The target was a DUF1330 domain-containing protein from Pseudomonadota: MTAYVIFDVDIRDPKQYQEFISGVKPAVEAAGAKYLARGGAHKVYEGDWEPRRIVLLEFPSVAAWESFYNGATYQGLKSIRDACSSARLVSVEGLG

The starting binder was a nanobody (VHH): DVQLVESGGGLVQAGGSLRLSCAASGFTSDALYMYWGRQAPGKGREWVSGIMTKTGTIAYASSVKGRFTISRDNAKNTLYLQMNNLKPEDTALYYCARLDSSEGPREYWGQGTQVTVSS

In silico complex, binder last:
């Protein structure tokens, strides 16, 4: 079952966040995932939700995502991200 | 062939200090990110500390902050971890890791060096 992970990131320090971005992209790709959206333009059509920067990842499975998320590489990069931004994220199982 | 070789582990009493080294060889470009991880018996890998190599940005796991110091010697291609005030819960196999994007996304790990902290 393919899994999708949605990030909503509110960036406080753009310079440090760019550093995180450069490190996390290779790590995501090494884990077998793809970027489907990476900070592209977005628009809210309904609700009071105000996303800032949206990232959408595709993983081969929820288990693959969780292995990556809990792994030492991502947790280190997340620590750097957390110093310069606030994130909300969720995984969702896809149809295929 | 690229290689990461850790050293400096050993047996130490609680409250003691050790300095770990990770020598890198065979790499043709600089790493984007280097870090120390550890694995205690029967547990998964835990991130300890890392450094973004271009800017020198450093981060620590909360469990080691204030006790451990990561540093790097670019001339020697060596990453260090100074570990002070060691506790029994720091007992683990410590390994270094490197994330490199010069020829596509690649992660490399060393074999690790054992740290054992007795009470």
């Amino acid at each position: 079952m393919t899994a999708y992970v949605i990030f909503d990131v509110d960036i406080r320090d753009p310079k440090q966040y760019q550093e995180f971005i450069s490190g996390v992209k290779p790590a995501v790709e090494a884990a077998g995932a793809k970027y489907l959206a990476r900070g592209g333009a977005h628009k809210v059509y309904e609700g009071d939700w105000e996303p800032r920067r949206i990232v959408l990842l595709e993983f081969p499975s929820v288990a693959a995502w969780e292995s990556f998320y809990n792994g030492a590489t991502y947790q280190g990069l997340k620590s750097i991200r957390d110093a310069c931004s606030s994130a909300r994220l969720v995984s969702v199982e896809g149809l295929g | 062939d690229v290689q990461l070789v850790e050293s400096g582990g050993g047996l130490v009493q609680a409250g003691g200090s050790l300095r770990l080294s990770c020598a890198a060889s065979g790499f043709t470009s600089d790493a984007l990110y280097m870090y120390w991880g550890r694995q205690a018996p029967g547990k998964g890998r835990e991130w300890v500390s890392g450094i973004m190599t271009k800017t020198g940005t450093i981060a620590y796991a909360s469990s080691v902050k204030g006790r451990f110091t990561i540093s790097r010697d670019n001339a020697k291609n060596t990453l260090y971890l100074q570990m002070n005030n060691l506790k029994p819960e720091d007992t683990a196999l410590y390994y270094c890791a490197r994330l490199d994007s010069s020829e596509g996304p690649r992660e490399y790990w060393g074999q690790g060096t054992q740290v054992t902290v007795s009470s």

The site lay on the target's helices. From CDR1, binder Y33 rested on target G76 and L77, while binder Y35 lay against target A72 and hydrogen-bonded to T73. Framework W47 covered target A72, Q75, G76 and S79. CDR2 met target E19 and I80, and CDR3 reached target P26, A27, E29, A30 and T73. Numbering is sequential along each chain and follows no antibody scheme.

All structures and binding effects here are a prediction model's presumably reasonable guesses, not measurements. Each mutant was built on the best design so far, called the working design.

## Mutant 1: Y33->I/A59->L

Against the target, the Y33->I/A59->L form was predicted to perform far worse than the starting design. Binder Y33 had covered target G76 and L77, whereas A59 in CDR2 only grazed target S79 and I80. The mutant could not be placed reliably, and neither mutation could be blamed alone.

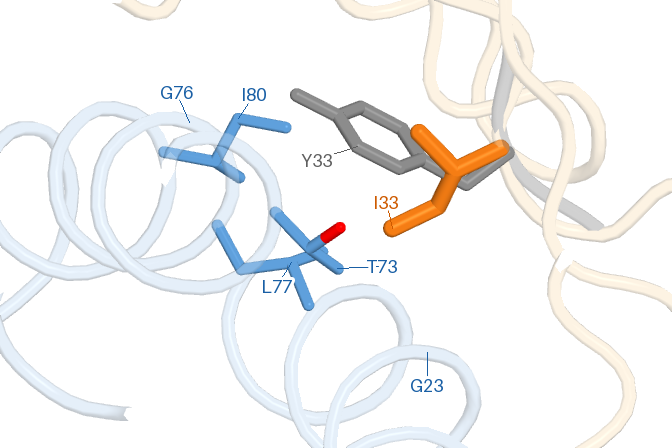
Y33->I laid onto the earlier pose, with the old side chain gray, the new one orange, and target G23, T73, G76, L77 and I80 blue. The close-ups each come from a single predicted structure, whose polar contacts are dashed; a bond that most other predictions lack is treated as absent in the text.

## Mutant 2: P105->Y

The P105->Y variant, set against the working design, was a much weaker predicted binder. The CDR3 proline had fitted against target P26, E29 and A30. With tyrosine there, no dependable binding mode emerged in this background.

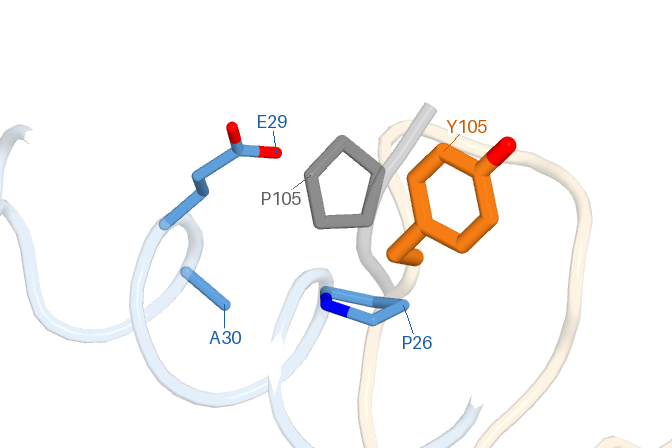
P105->Y beside target P26, E29 and A30.

## Mutant 3: P105->I

In the P105->I variant, modelled recognition of the target was far poorer. The complex became too uncertain to show whether isoleucine could take over proline's contacts with target P26, E29 and A30. Hydrophobicity alone apparently did not suffice, and proline stayed.

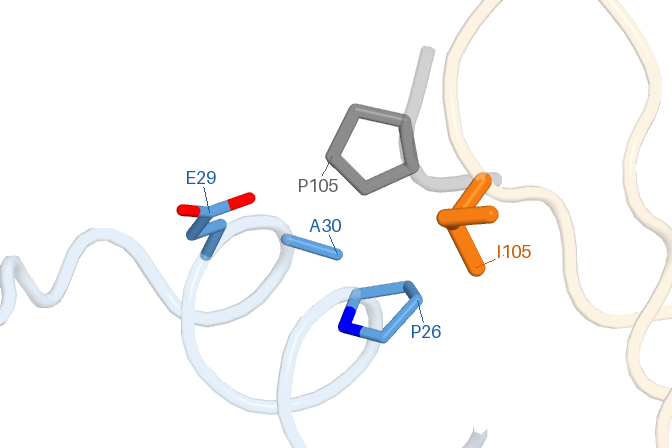
P105->I beside target P26, E29 and A30.

## Mutant 4: M52->L/T55->S

Basically, M52->L/T55->S pushed predicted binding upward. In CDR2, leucine kept methionine's contacts with target E19 and I80. Serine gave up threonine's packing against target E19, but kept the hydrogen bond and added one through the backbone. Either the less flexible leucine or the extra bond may have helped, and both mutations were carried forward.

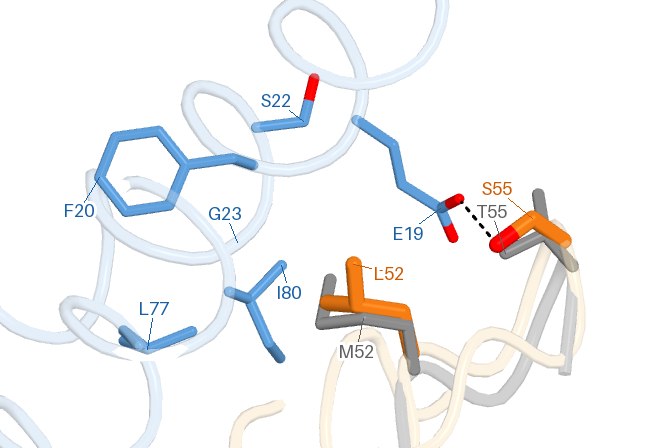
M52->L/T55->S among target E19, F20, S22, G23, L77 and I80.

## Mutant 5: L32->P

The L32->P form was predicted to perform better than the working design. This CDR1 leucine had brushed target S22, G23 and P26, and proline only skimmed S22 and P26. Elsewhere, target E19 gained packing from binder S55 and a hydrogen bond from T57, but lost backbone bonds from binder K54 and S55. Binder A59 settled against target I80. Proline restricts the backbone, so it may have helped by shaping the loop. It was kept.

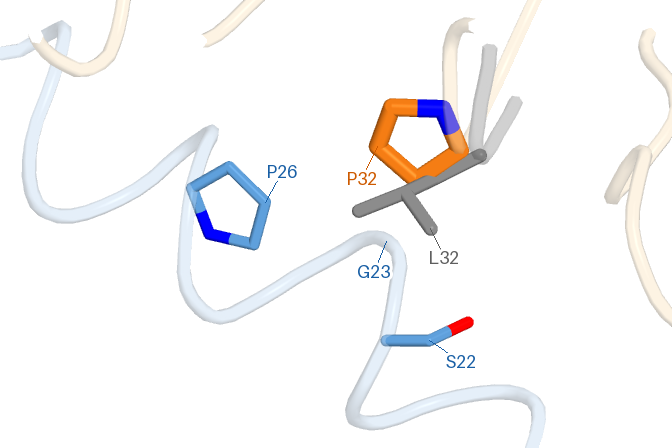
L32->P near target S22, G23 and P26.

## Mutant 6: Y33->M/Y35->K

Set against the working design, Y33->M/Y35->K was expected to bind much more weakly. Binder Y33 had leaned on target L77, and binder Y35 on target A72 and T73, with a hydrogen bond to the latter. Removing both rings while adding a charge left no credible placement, and the effects could not be separated.

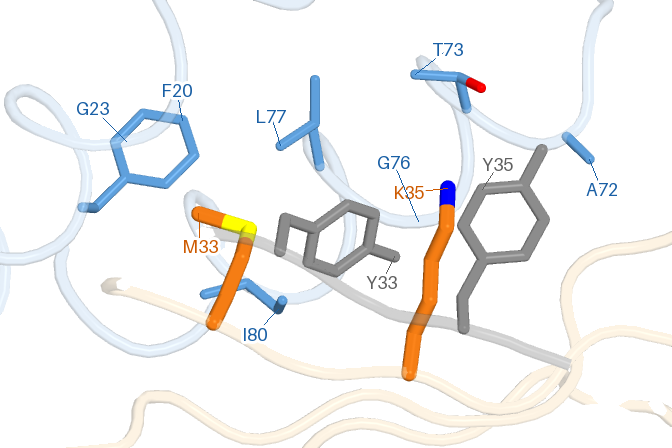
Y33->M/Y35->K among target F20, G23, A72, T73, G76, L77 and I80.

## Mutant 7: Y33->G

In the Y33->G variant, computed recognition was much poorer. Glycine offered no side chain to replace the ring against target L77, and the binder's position became uncertain. This single mutation suggested that Y33 mattered in its own right.

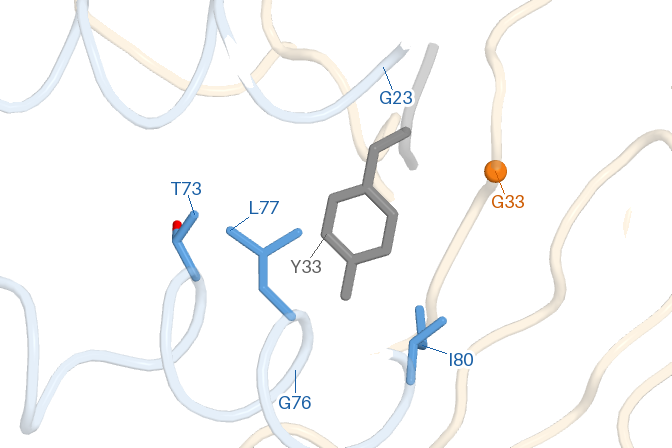
Y33->G facing target G23, T73, G76, L77 and I80.

## Mutant 8: R106->I

R106->I pushed predicted binding sharply downward. The CDR3 arginine had made only glancing contact with target A30, and isoleucine made no consistent contact. The contacts did not explain so large a loss.

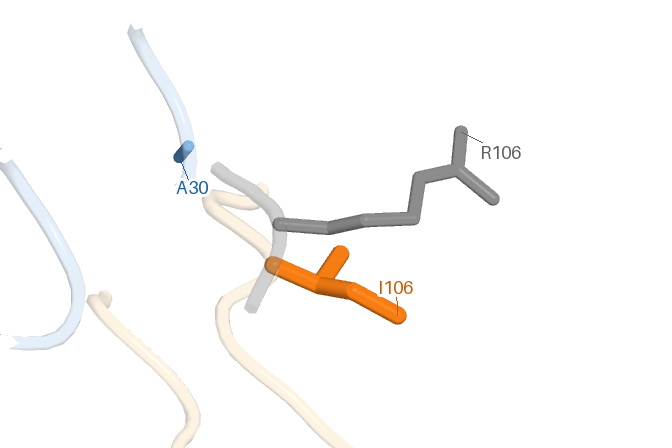
R106->I near target A30.

## Mutant 9: L52->Y

Against the target, the L52->Y form was modelled as far worse than the working design. Tyrosine retained leucine's contacts with target E19 and I80 and also reached F20 and L77, while binder S55 lost its packing against target E19. The ring may have crowded CDR2, outweighing the added contacts.

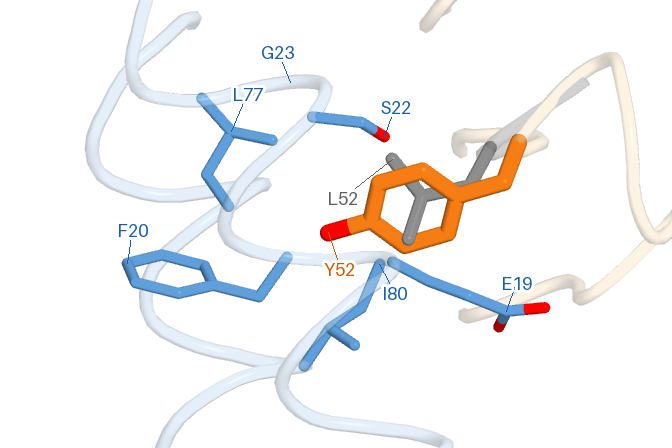
L52->Y among target E19, F20, S22, G23, L77 and I80.

## Mutant 10: L99->H

The L99->H variant was a roughly equivalent predicted binder to the working design. In CDR3, histidine lay against target P26 and A27, as leucine had. Binder P32 gained packing against target S22 and G23, and binder Y33 against target I80, but target E19 lost binder S55's packing and T57's hydrogen bond. These shifts may have cancelled out, and leucine was retained.

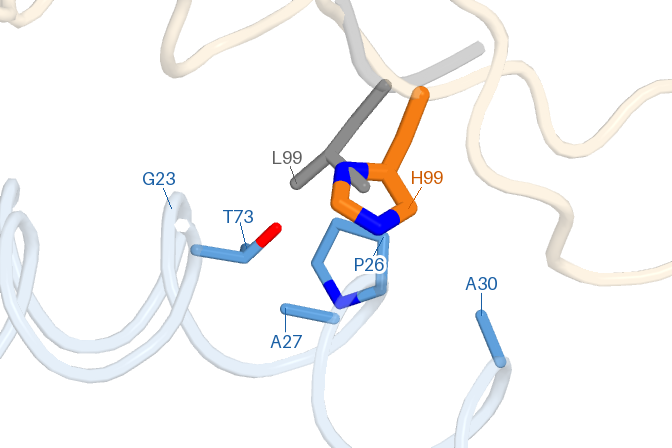
L99->H beside target G23, P26, A27, A30 and T73.

## Mutant 11: Y33->Q

In the Y33->Q variant, predicted recognition was far poorer. Tyrosine had rested on target L77, whereas glutamine gave no trustworthy complex. A flexible polar side chain was presumably a poor substitute for a broad ring on this nonpolar patch.

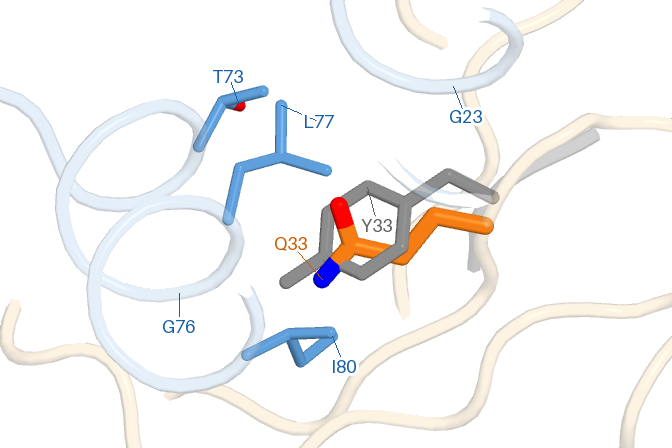
Y33->Q facing target G23, T73, G76, L77 and I80.

## Mutant 12: Y35->H/P105->Y

Basically, Y35->H/P105->Y left predicted binding about where it was. Binder H35 preserved the packing against target A72 and T73 and the hydrogen bond to T73. Binder Y105 took over proline's contacts with target P26, E29 and A30, and binder Y33 gained contact with target T73.

P105->Y alone had fared very badly in the starting design. Either H35 or the mutations adopted since could have made it tolerable. The pair was not carried forward.

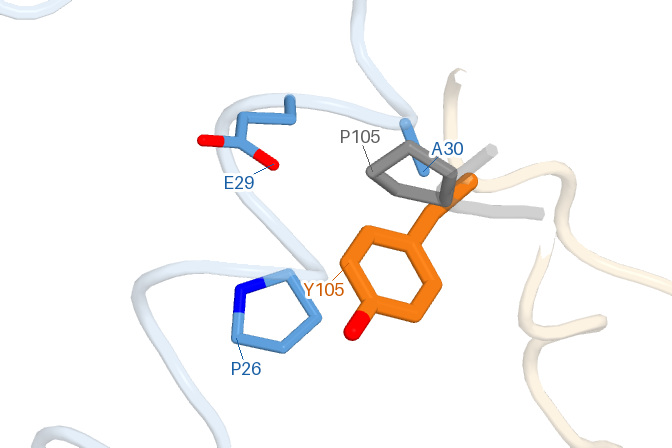
The P105->Y mutation beside target P26, E29 and A30.

## Mutant 13: L52->I

The L52->I form was expected to perform on a par with the working design. Isoleucine touched target E19 and I80 just as leucine had, suggesting that branching mattered little at this size. Leucine stayed.

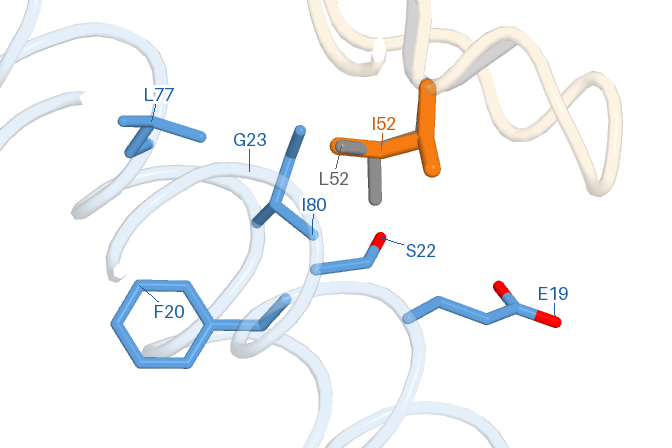
L52->I among target E19, F20, S22, G23, L77 and I80.

## Mutant 14: L52->F

The L52->F variant, set against the working design, was a weaker computed binder. Like tyrosine, phenylalanine extended the contacts from target E19 and I80 to F20 and L77, and binder S55 lost its packing against target E19. The milder decline suggested that ring bulk carried one cost and tyrosine's hydroxyl another.

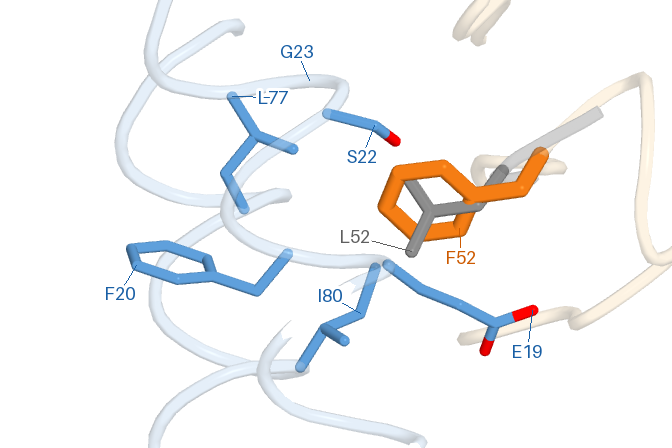
L52->F among target E19, F20, S22, G23, L77 and I80.

## Mutant 15: L99->F

In the L99->F variant, modelled recognition was better. Phenylalanine kept leucine's contacts with target P26 and A27 and extended to A30 and T73. Binder P32 gained packing against target S22 and G23, and binder Y33 against target G76. Target E19 lost binder S55's packing and T57's hydrogen bond, and target I80 lost binder A59's packing.

A large nonpolar ring plausibly covered these small target side chains better than leucine or the smaller, more polar histidine ring. F99 joined the working design.

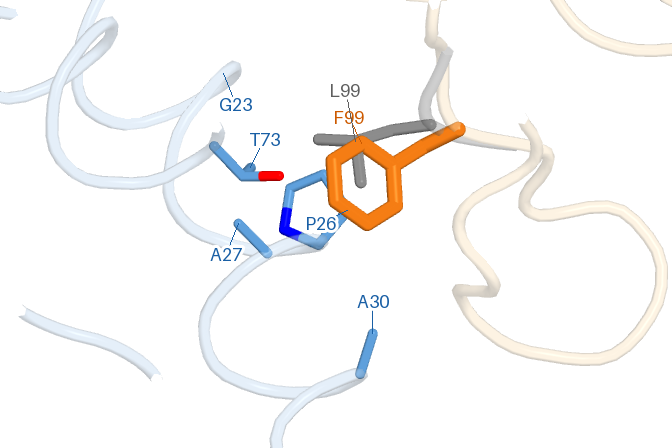
L99->F beside target G23, P26, A27, A30 and T73.

## Mutant 16: Y33->W/L52->T

Y33->W/L52->T drove predicted binding steeply downward. Binder Y33 had spanned target G76, L77 and I80, and binder L52 had met target E19 and I80. No reliable arrangement emerged afterward, so the larger ring, the smaller polar threonine or both could have been responsible.

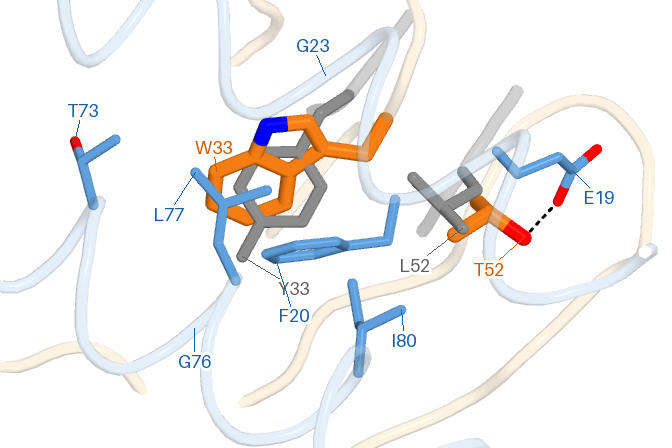
Y33->W/L52->T among target E19, F20, G23, T73, G76, L77 and I80.

## Mutant 17: Y33->F

Against the target, the Y33->F form was predicted to perform worse than the working design. Phenylalanine preserved the contacts with target G76, L77 and I80, and binder W47 gained one with target Q75. The missing hydroxyl therefore seemed to matter, though the contacts did not reveal why.

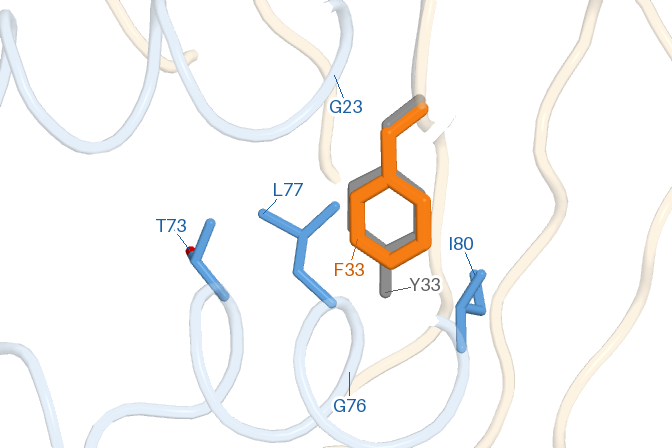
Y33->F facing target G23, T73, G76, L77 and I80.

## Mutant 18: Y33->N/S55->R

Set against the working design, Y33->N/S55->R was a far weaker predicted binder. It removed both the ring lying on target G76, L77 and I80 and the serine hydrogen-bonded to target E19. The resulting complex was too uncertain to show whether arginine could pair with that glutamate, and neither mutation was tested alone.

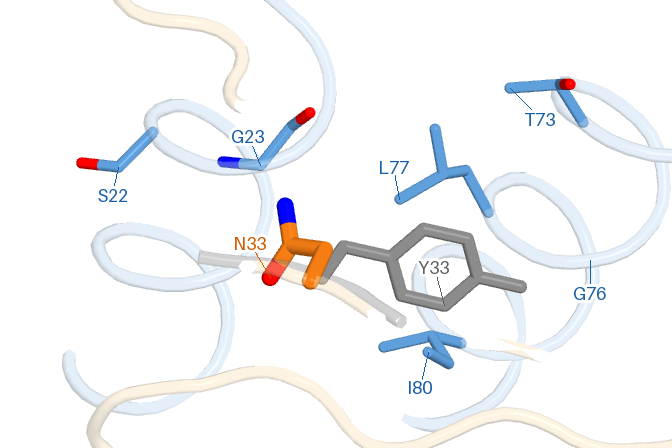
Y33->N laid onto the earlier pose, with target S22, G23, T73, G76, L77 and I80.

## What the predictions favored

The best design carried L32->P/M52->L/T55->S/L99->F and was predicted to bind far better than the start, with a confidently modelled interface. Its sequence was: DVQLVESGGGLVQAGGSLRLSCAASGFTSDAPYMYWGRQAPGKGREWVSGILTKSGTIAYASSVKGRFTISRDNAKNTLYLQMNNLKPEDTALYYCARFDSSEGPREYWGQGTQVTVSS

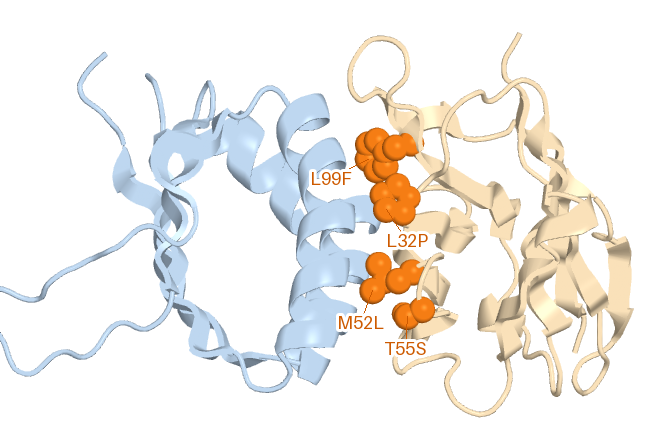
The whole final complex, with the target pale blue, the binder pale orange and the side chains that differ from the start as orange spheres.

The predictions favored tyrosine at binder position 33, over target G76, L77 and I80, and phenylalanine at binder position 99, across target P26, A27, A30 and T73. In CDR2 they favored a medium aliphatic side chain at 52, leucine or isoleucine, alongside a small hydrogen-bonding residue at 55 facing target E19. Proline was preferred to leucine at binder position 32.

Binder Y35 and E107 supplied hydrogen bonds to target T73, binder K54 a backbone bond to target E19, and framework W47 further packing. Of these, only Y35 was varied, and histidine was tolerated there alongside Y105. Proline remained the safer choice at 105, where tyrosine depended on context.

The binder changes to avoid, by these predictions, were replacing Y33, even with phenylalanine, putting an aromatic ring at 52, and placing isoleucine at 105 or 106.